Student: The target is an AraC/XylS-type helix-turn-helix protein from Enterocloster clostridioformis, and the binder is a nanobody.

Target sequence: MDELSSRFAIQLETMHNMSRLNAIQGEMVYKYSLLVQNRSTRSYSPLIQKAVDFICLNLKDDLSLSTLSDQLSVHKSYLSTLFKRETGTTLTDFVTERRISHAIYLLNTTSEPVQEIASACGIPDLSYFTKIFRRKKGMTPTQYREMIKQPF

Starting nanobody: QVQLVESVGGLVQPGDSLRLSCAASGPTTPIYAMAWFRQVPGKEREFVSHIYGGGAANYADSVEGRFTISRDSAKRTVYLQMNTLAPEDTAAYYCAASSNPYNINTSQSAYSSWGQGTLVTVSS

Structure prediction before any mutation:
């Protein structure tokens, strides 16, 4: 689901034995799906599309303005201004939203401990992760998992 | 598709209590949150409270401490216990439900199923 193009979505559909894949492969398929979704729902300039793609494929990594500016070979102020103009949010807020969205996916689809999910989403401090998650969702990550397992 | 049926509201005096219920029927699609909203004529519908699967709940500031939301998952039912009622609590109360676990919040747009509403009047 990750850094792959839409043509790789067809290749992944022909794979019928996911039992031969480890958790890393499953994470790749998820990340690919996010890339396809981002491209199909937004019309960004090429620069901002590259920034969004890089963010979505590298959620665990450093995603500061400095790092993205270097990766994209552009000035920080230009990237910052253009990113907010096109996406409607700051880089920091956008990254946080994507990290929380990835955490929700993992909470919904895996049994991984919350601490491991936080680390996989680039927010390894569990206390801080829980605080941000609660602010965004109105419940803790553990409570979110309970919601999924015990619907009405 | 999911149908929500609220209990009959009522006319009460200031300081009284009243309990509303809302039962879900229809498709067995999972419901991940149930909520109460209220509306005074001429104003927008406002969030009162919601409760998630698993039991976590949130409240609007105006009712916190006076209202309690609870659930009976075996009956697919949510309750709203309203204590210390005041005239400003007079409104039509609506039950709502969400089957989308990815987008649950306090906005009415997060809820796809709605009851017909039930009137609660707190006399002066």

Where do they meet?

Tutor: On the target's helix around Y105 and N108, and along its C-terminal stretch from K137 to F152. Numbering is sequential along each chain, not an antibody scheme. All structures and binding effects here are computed, and only experiments could confirm them. Each variant's swaps are made in the nanobody and judged against the template, the best design so far.

Student: Take G53E first: G53->E/A56->S/P101->S. G53 and P101 make backbone hydrogen bonds with target M147 and Y144, and A56 touches target Q143.

Tutor: The combination is computed to be unfavorable, with no reliable binding pose. Glycine and proline both shape loops, so backbone geometry may suffer, but no single swap can be blamed.

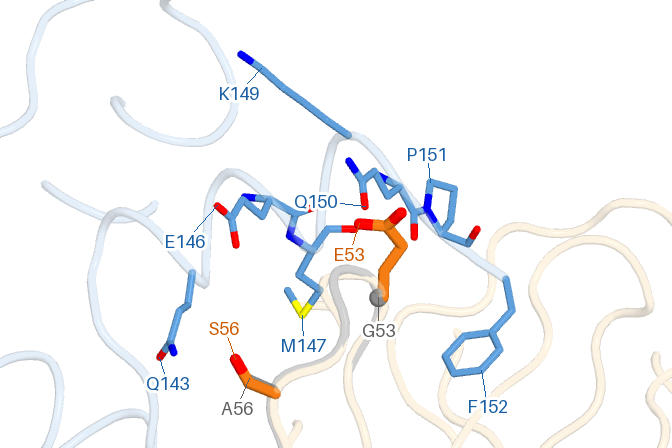
G53->E/A56->S overlaid on the template's pose near target Q143 and M147, with old side chains gray, new ones orange and target residues blue. Dashes in these pictures mark polar contacts in a single prediction; the description keeps to bonds found in a majority of the models.

Student: And Y52->F/S112->D? Y52 in CDR2 lies against target M139 and M147 and hydrogen-bonds to the K137 backbone. S112 has no lasting contact.

Tutor: This pair is predicted to be helpful and becomes the template. F52 keeps both methionines without the hydrogen bond, and D112 stays off the target, so the contacts don't explain the gain.

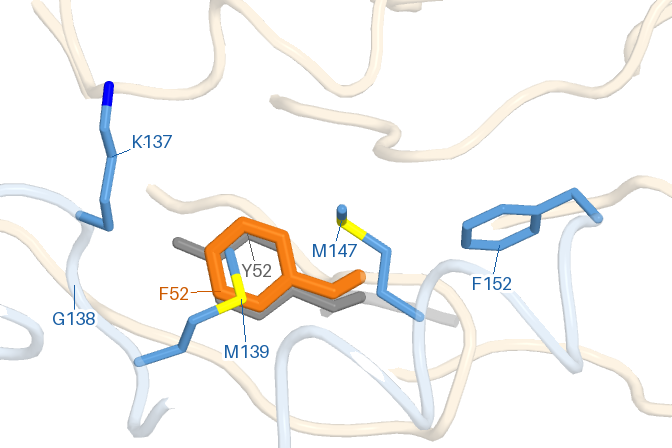
Y52->F beside target K137, M139 and M147.

Student: What about Y32->K? This CDR1 ring rests on target M147, I148 and P151.

Tutor: It is predicted to be very harmful, leaving no trustworthy pose. A charged, flexible lysine probably cannot replace a ring on that nonpolar patch.

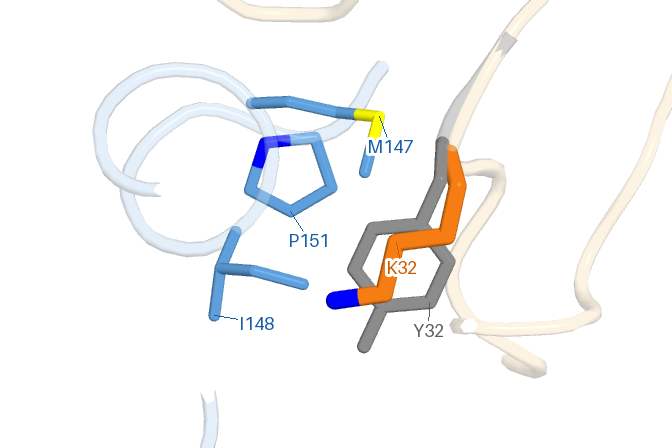
Y32->K overlaid on the template's pose by target M147, I148 and P151.

Student: In A33->F/G54->Y, A33 only grazes target F152, while G54 bonds backbone to backbone with target Q150.

Tutor: That is computed to be unfavorable. Both rings reach target M147, and Y54 keeps the backbone bond while adding target Q143 and E146. But binder I51, G53 and A56 lose contacts, suggesting that the bulk displaces CDR2.

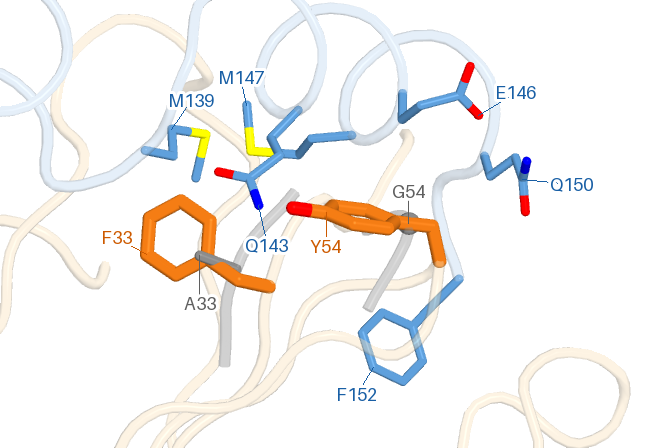
A33->F/G54->Y near target Q143, E146, M147 and Q150.

Student: How does F52->V fare, where the ring covers target M139 and M147?

Tutor: Valine is predicted to be harmful. It still touches both, but probably covers them less fully. Binder R71 also loses its hydrogen bond to target P151, though binder V78 gains target F152.

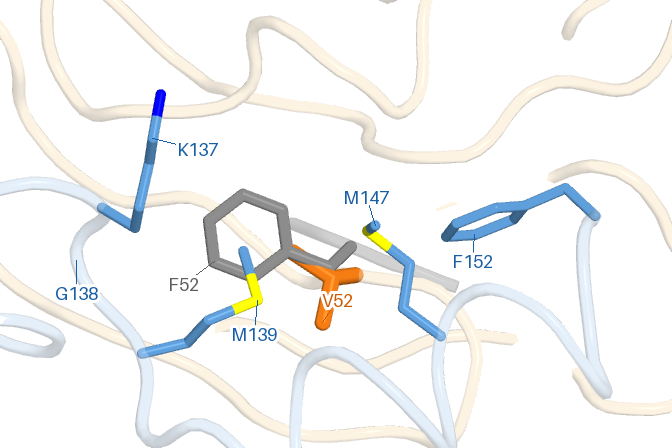
F52->V beside target M139 and M147.

Student: Consider I31->L/N58->S. I31 touches target F152 and bonds to its backbone, and N58 hydrogen-bonds to the backbone of target G138.

Tutor: Together they are computed to be unfavorable. L31 preserves both interactions, whereas S58 loses its hold. Serine may be too short, although that swap is not isolated.

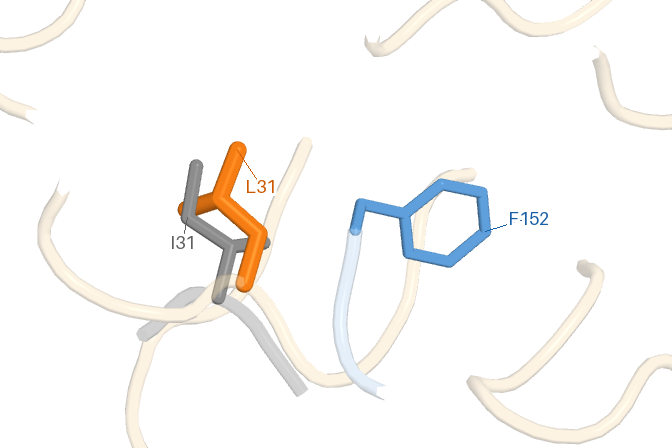
I31->L beside target F152.

Student: And F52->Y/A56->F? F52 meets the two target methionines, and A56 meets target Q143.

Tutor: The pair is predicted to be harmful. Y52 keeps the methionines without regaining its hydrogen bond, and F56 touches target M139 as well as Q143. Two rings may crowd each other there.

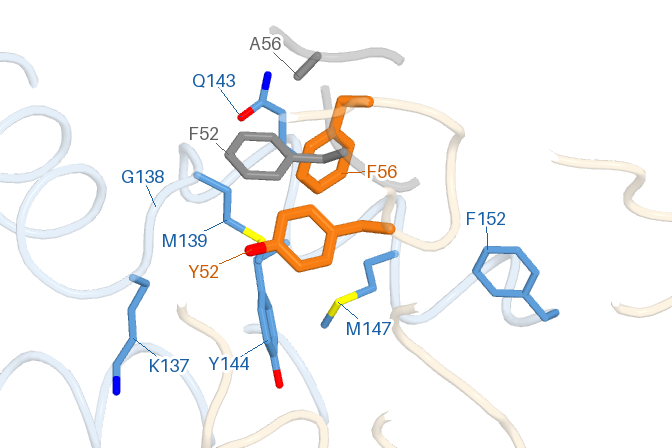
F52->Y/A56->F near target M139, Q143 and M147.

Student: What happens with T106->F? This CDR3 threonine has no regular partner on the target.

Tutor: The swap is computed to be favorable and joins the template. F106 settles against target G138, although binder G53 loses its bond to target M147. Glycine leaves its backbone exposed, which plausibly suits a flat ring.

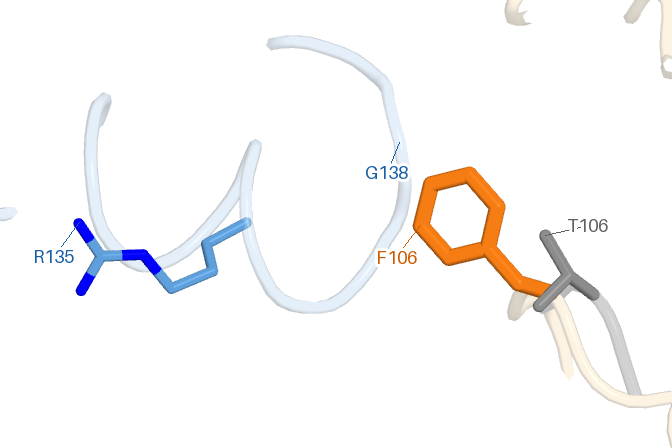
T106->F near target R135 and G138.

Student: Now I104->V. Binder I104, in CDR3, touches target M139 and M147, and its backbone bonds to target K137.

Tutor: This is predicted to be harmless, with no clear gain, so the template stays. Valine keeps all those interactions, suggesting that the extra carbon is dispensable.

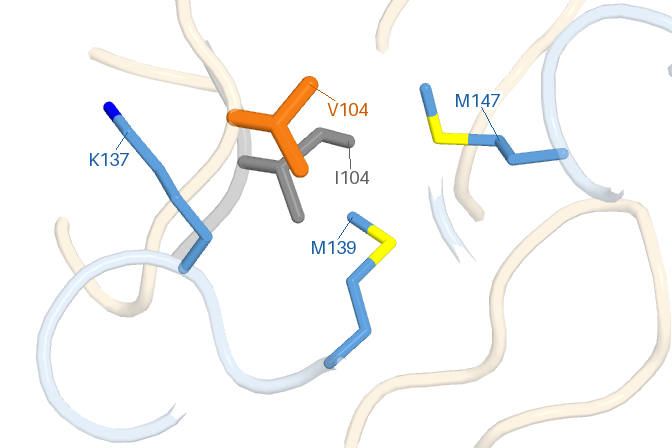
I104->V among target K137, M139 and M147.

Student: And A56->V, at the CDR2 contact with target Q143?

Tutor: It is computed to be neutral and is not kept. V56 still meets Q143, while binder I51 loses target F152 and binder G54 loses its bond to target Q150. A modest increase in size seems tolerated.

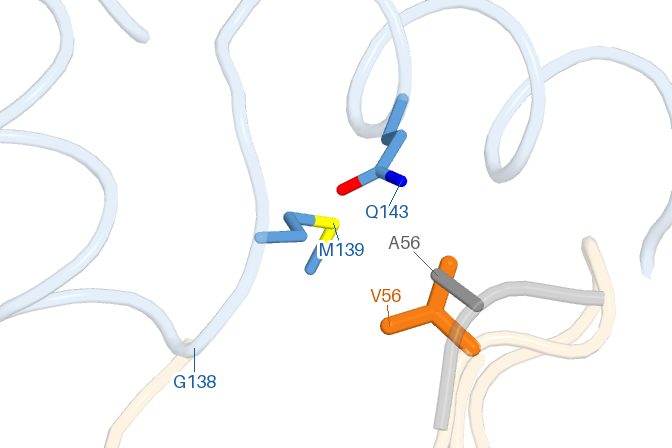
A56->V near target M139 and Q143.

Student: What of I51->V/F52->Q/Y102->T? I51 touches target F152, F52 the methionines, and Y102 target I104 and N108, hydrogen-bonding to the latter.

Tutor: These are computed to be strongly unfavorable, and no dependable pose emerges. Removing two rings and trimming an isoleucine probably sacrifices too much nonpolar surface.

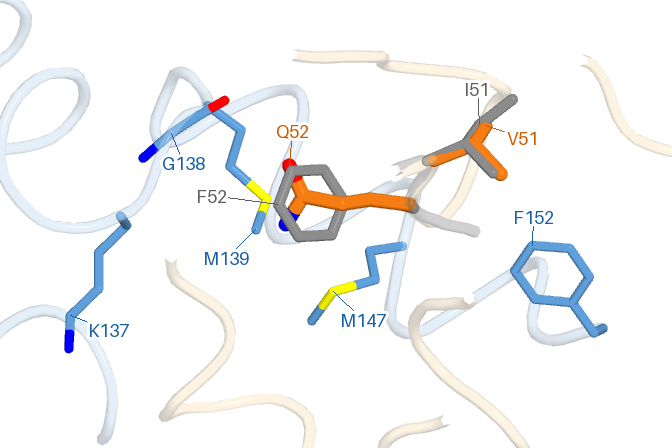
I51->V/F52->Q overlaid on the template's pose near target M139, M147 and F152.

Student: Then G53->L/P101->D/I104->Q. G53 brushes target M147 and its neighbors, P101 holds target Y144 and I148, and binder I104 lies on the methionines.

Tutor: The set is predicted to be very harmful, with the binder's placement uncertain. Leucine may crowd a tight spot, while the other swaps bring polar groups to nonpolar surface. Their effects can't be separated.

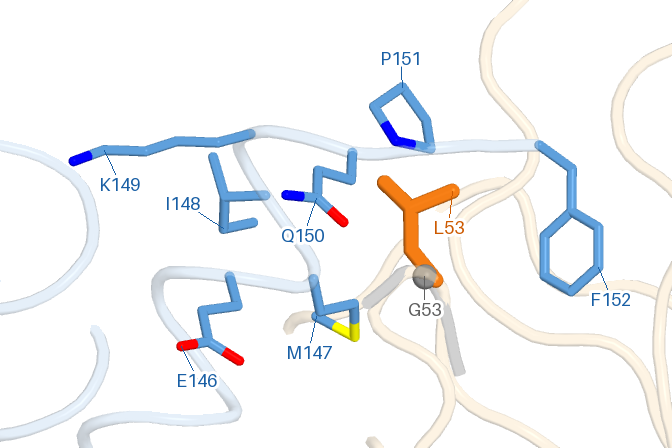
G53->L overlaid on the template's pose near target E146, M147, Q150 and F152.

Student: Suppose A56->V/I104->V come together, at the contacts with target Q143 and the methionines.

Tutor: The pairing is predicted to be harmless but no better, so the template stands. Both valines keep those partners, though V104 lacks the bond to target K137. As when made singly, these mild swaps seem to matter little.

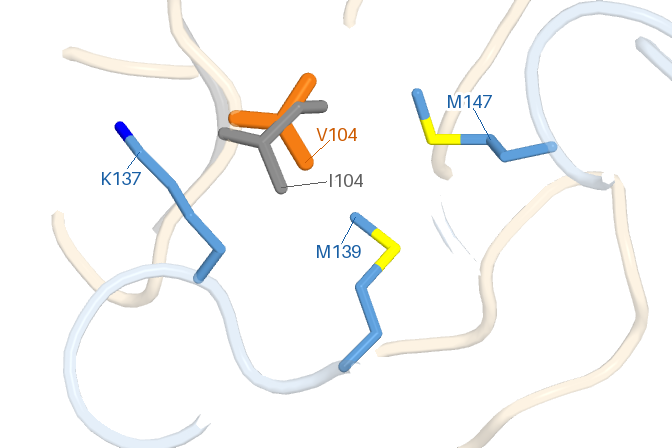
I104->V near target K137, M139 and M147.

Student: How about F52->Y/A57->T/I104->V? Binder F52 and I104 share the methionines, and A57 makes no persistent contact.

Tutor: This variant is computed to be favorable and becomes the template. Y52 touches target K137 and bonds to its backbone, and V104 adds target Y144. Binder F106 gains target K137 and binder Y102 gains target Y105, while A56 loses its hold on target Q143. T57 stays off the target. A closer fit around K137 may explain it, but no swap earns the credit alone.

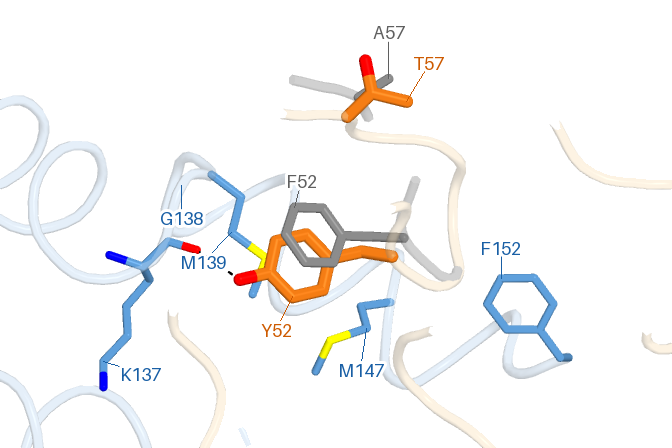
F52->Y/A57->T near target K137, G138, M139 and M147.

Student: And P30->I/A56->Y/N58->D? P30 rests on target P151, A56 skims target M139 and Q143, and N58 bonds to target G138.

Tutor: They are predicted to be severely harmful, with no credible pose. Aspartate cannot donate a hydrogen bond as asparagine does, though the bulky tyrosine or lost proline could also be responsible.

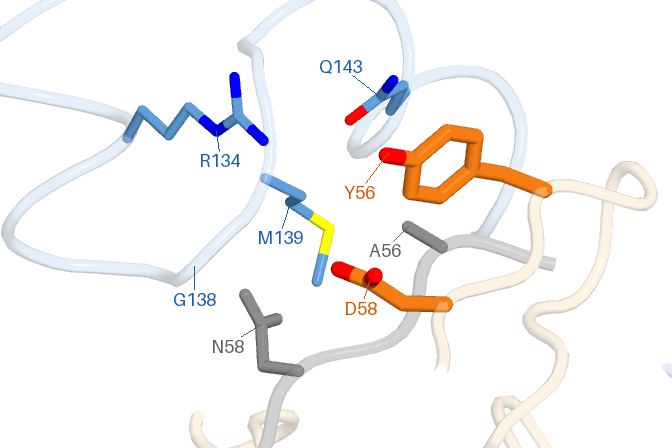
A56->Y/N58->D near target G138, M139 and Q143.

Student: What does V104->D do? The valine sits among target M139, Y144 and M147.

Tutor: It is computed to be highly unfavorable, and the pose becomes unreliable. Burying a charge in this nonpolar hollow is the likely cost.

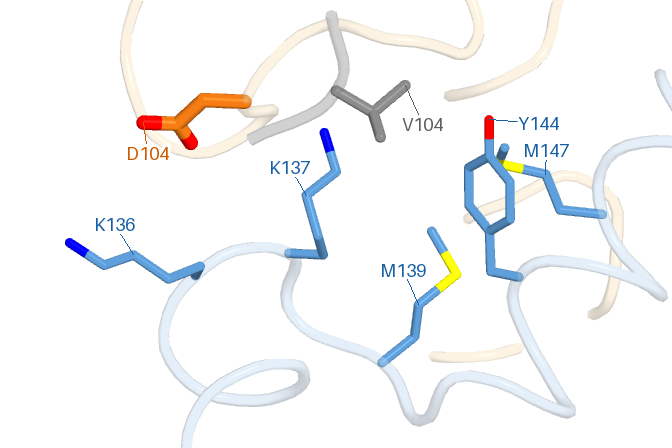
V104->D among target K137, M139, Y144 and M147.

Student: And S99->T/V104->I/F106->Y? S99 has no stable contact, V104 fills that hollow, and F106 covers target K137 and G138.

Tutor: The trio is predicted to be very harmful. Binder I104 misses target Y144, binder Y106 and Y52 no longer lie against target K137, and T99 stays clear. Those losses hardly explain so large a drop, especially since isoleucine served at 104 earlier.

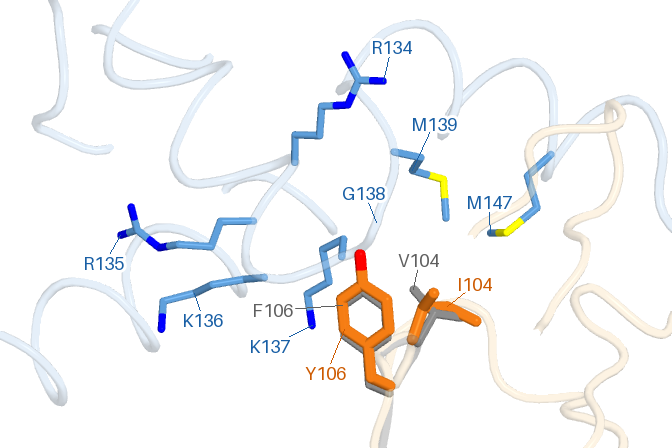
V104->I/F106->Y near target K137, G138, M139 and M147.

Student: Which design comes out best?

Tutor: The one carrying A57->T/I104->V/T106->F/S112->D, with Y52 restored. It is predicted to bind far better than the start, with a confidently modelled interface.

Final nanobody: QVQLVESVGGLVQPGDSLRLSCAASGPTTPIYAMAWFRQVPGKEREFVSHIYGGGATNYADSVEGRFTISRDSAKRTVYLQMNTLAPEDTAAYYCAASSNPYNVNFSQSAYDSWGQGTLVTVSS

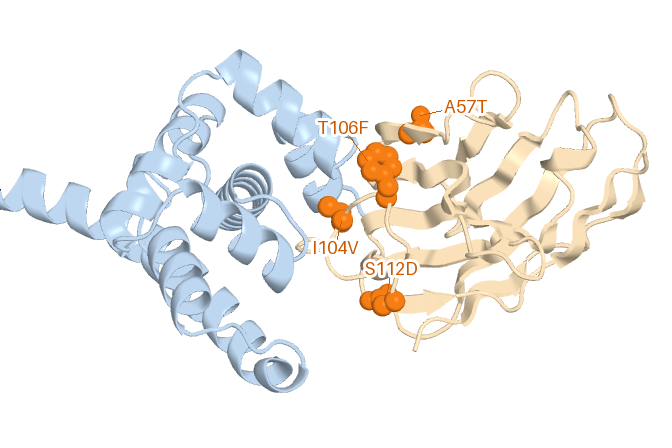
The final complex, with the target pale blue, the binder pale orange and side chains differing from the start as orange spheres.

Student: So what does this target want from a binder?

Tutor: The predictions favor nonpolar cover for target M139, Y144, M147, I148 and P151: on the binder, tyrosine at 32, tyrosine or phenylalanine at 52, and valine or isoleucine at 104. They also favor phenylalanine at 106 over target G138.

In the best model, binder I31, M34, I51 and framework residues surround target F152. Binder N58 bonds to target G138, binder Y102 to target N108, and the backbones of binder G54 and P101 to target Q150 and Y144.

The predictions argue against lysine at 32, aspartate at 104 and shrinking the ring at 52. Bulk at 53, 54 or 56 also looks risky, though that evidence comes only from combined swaps.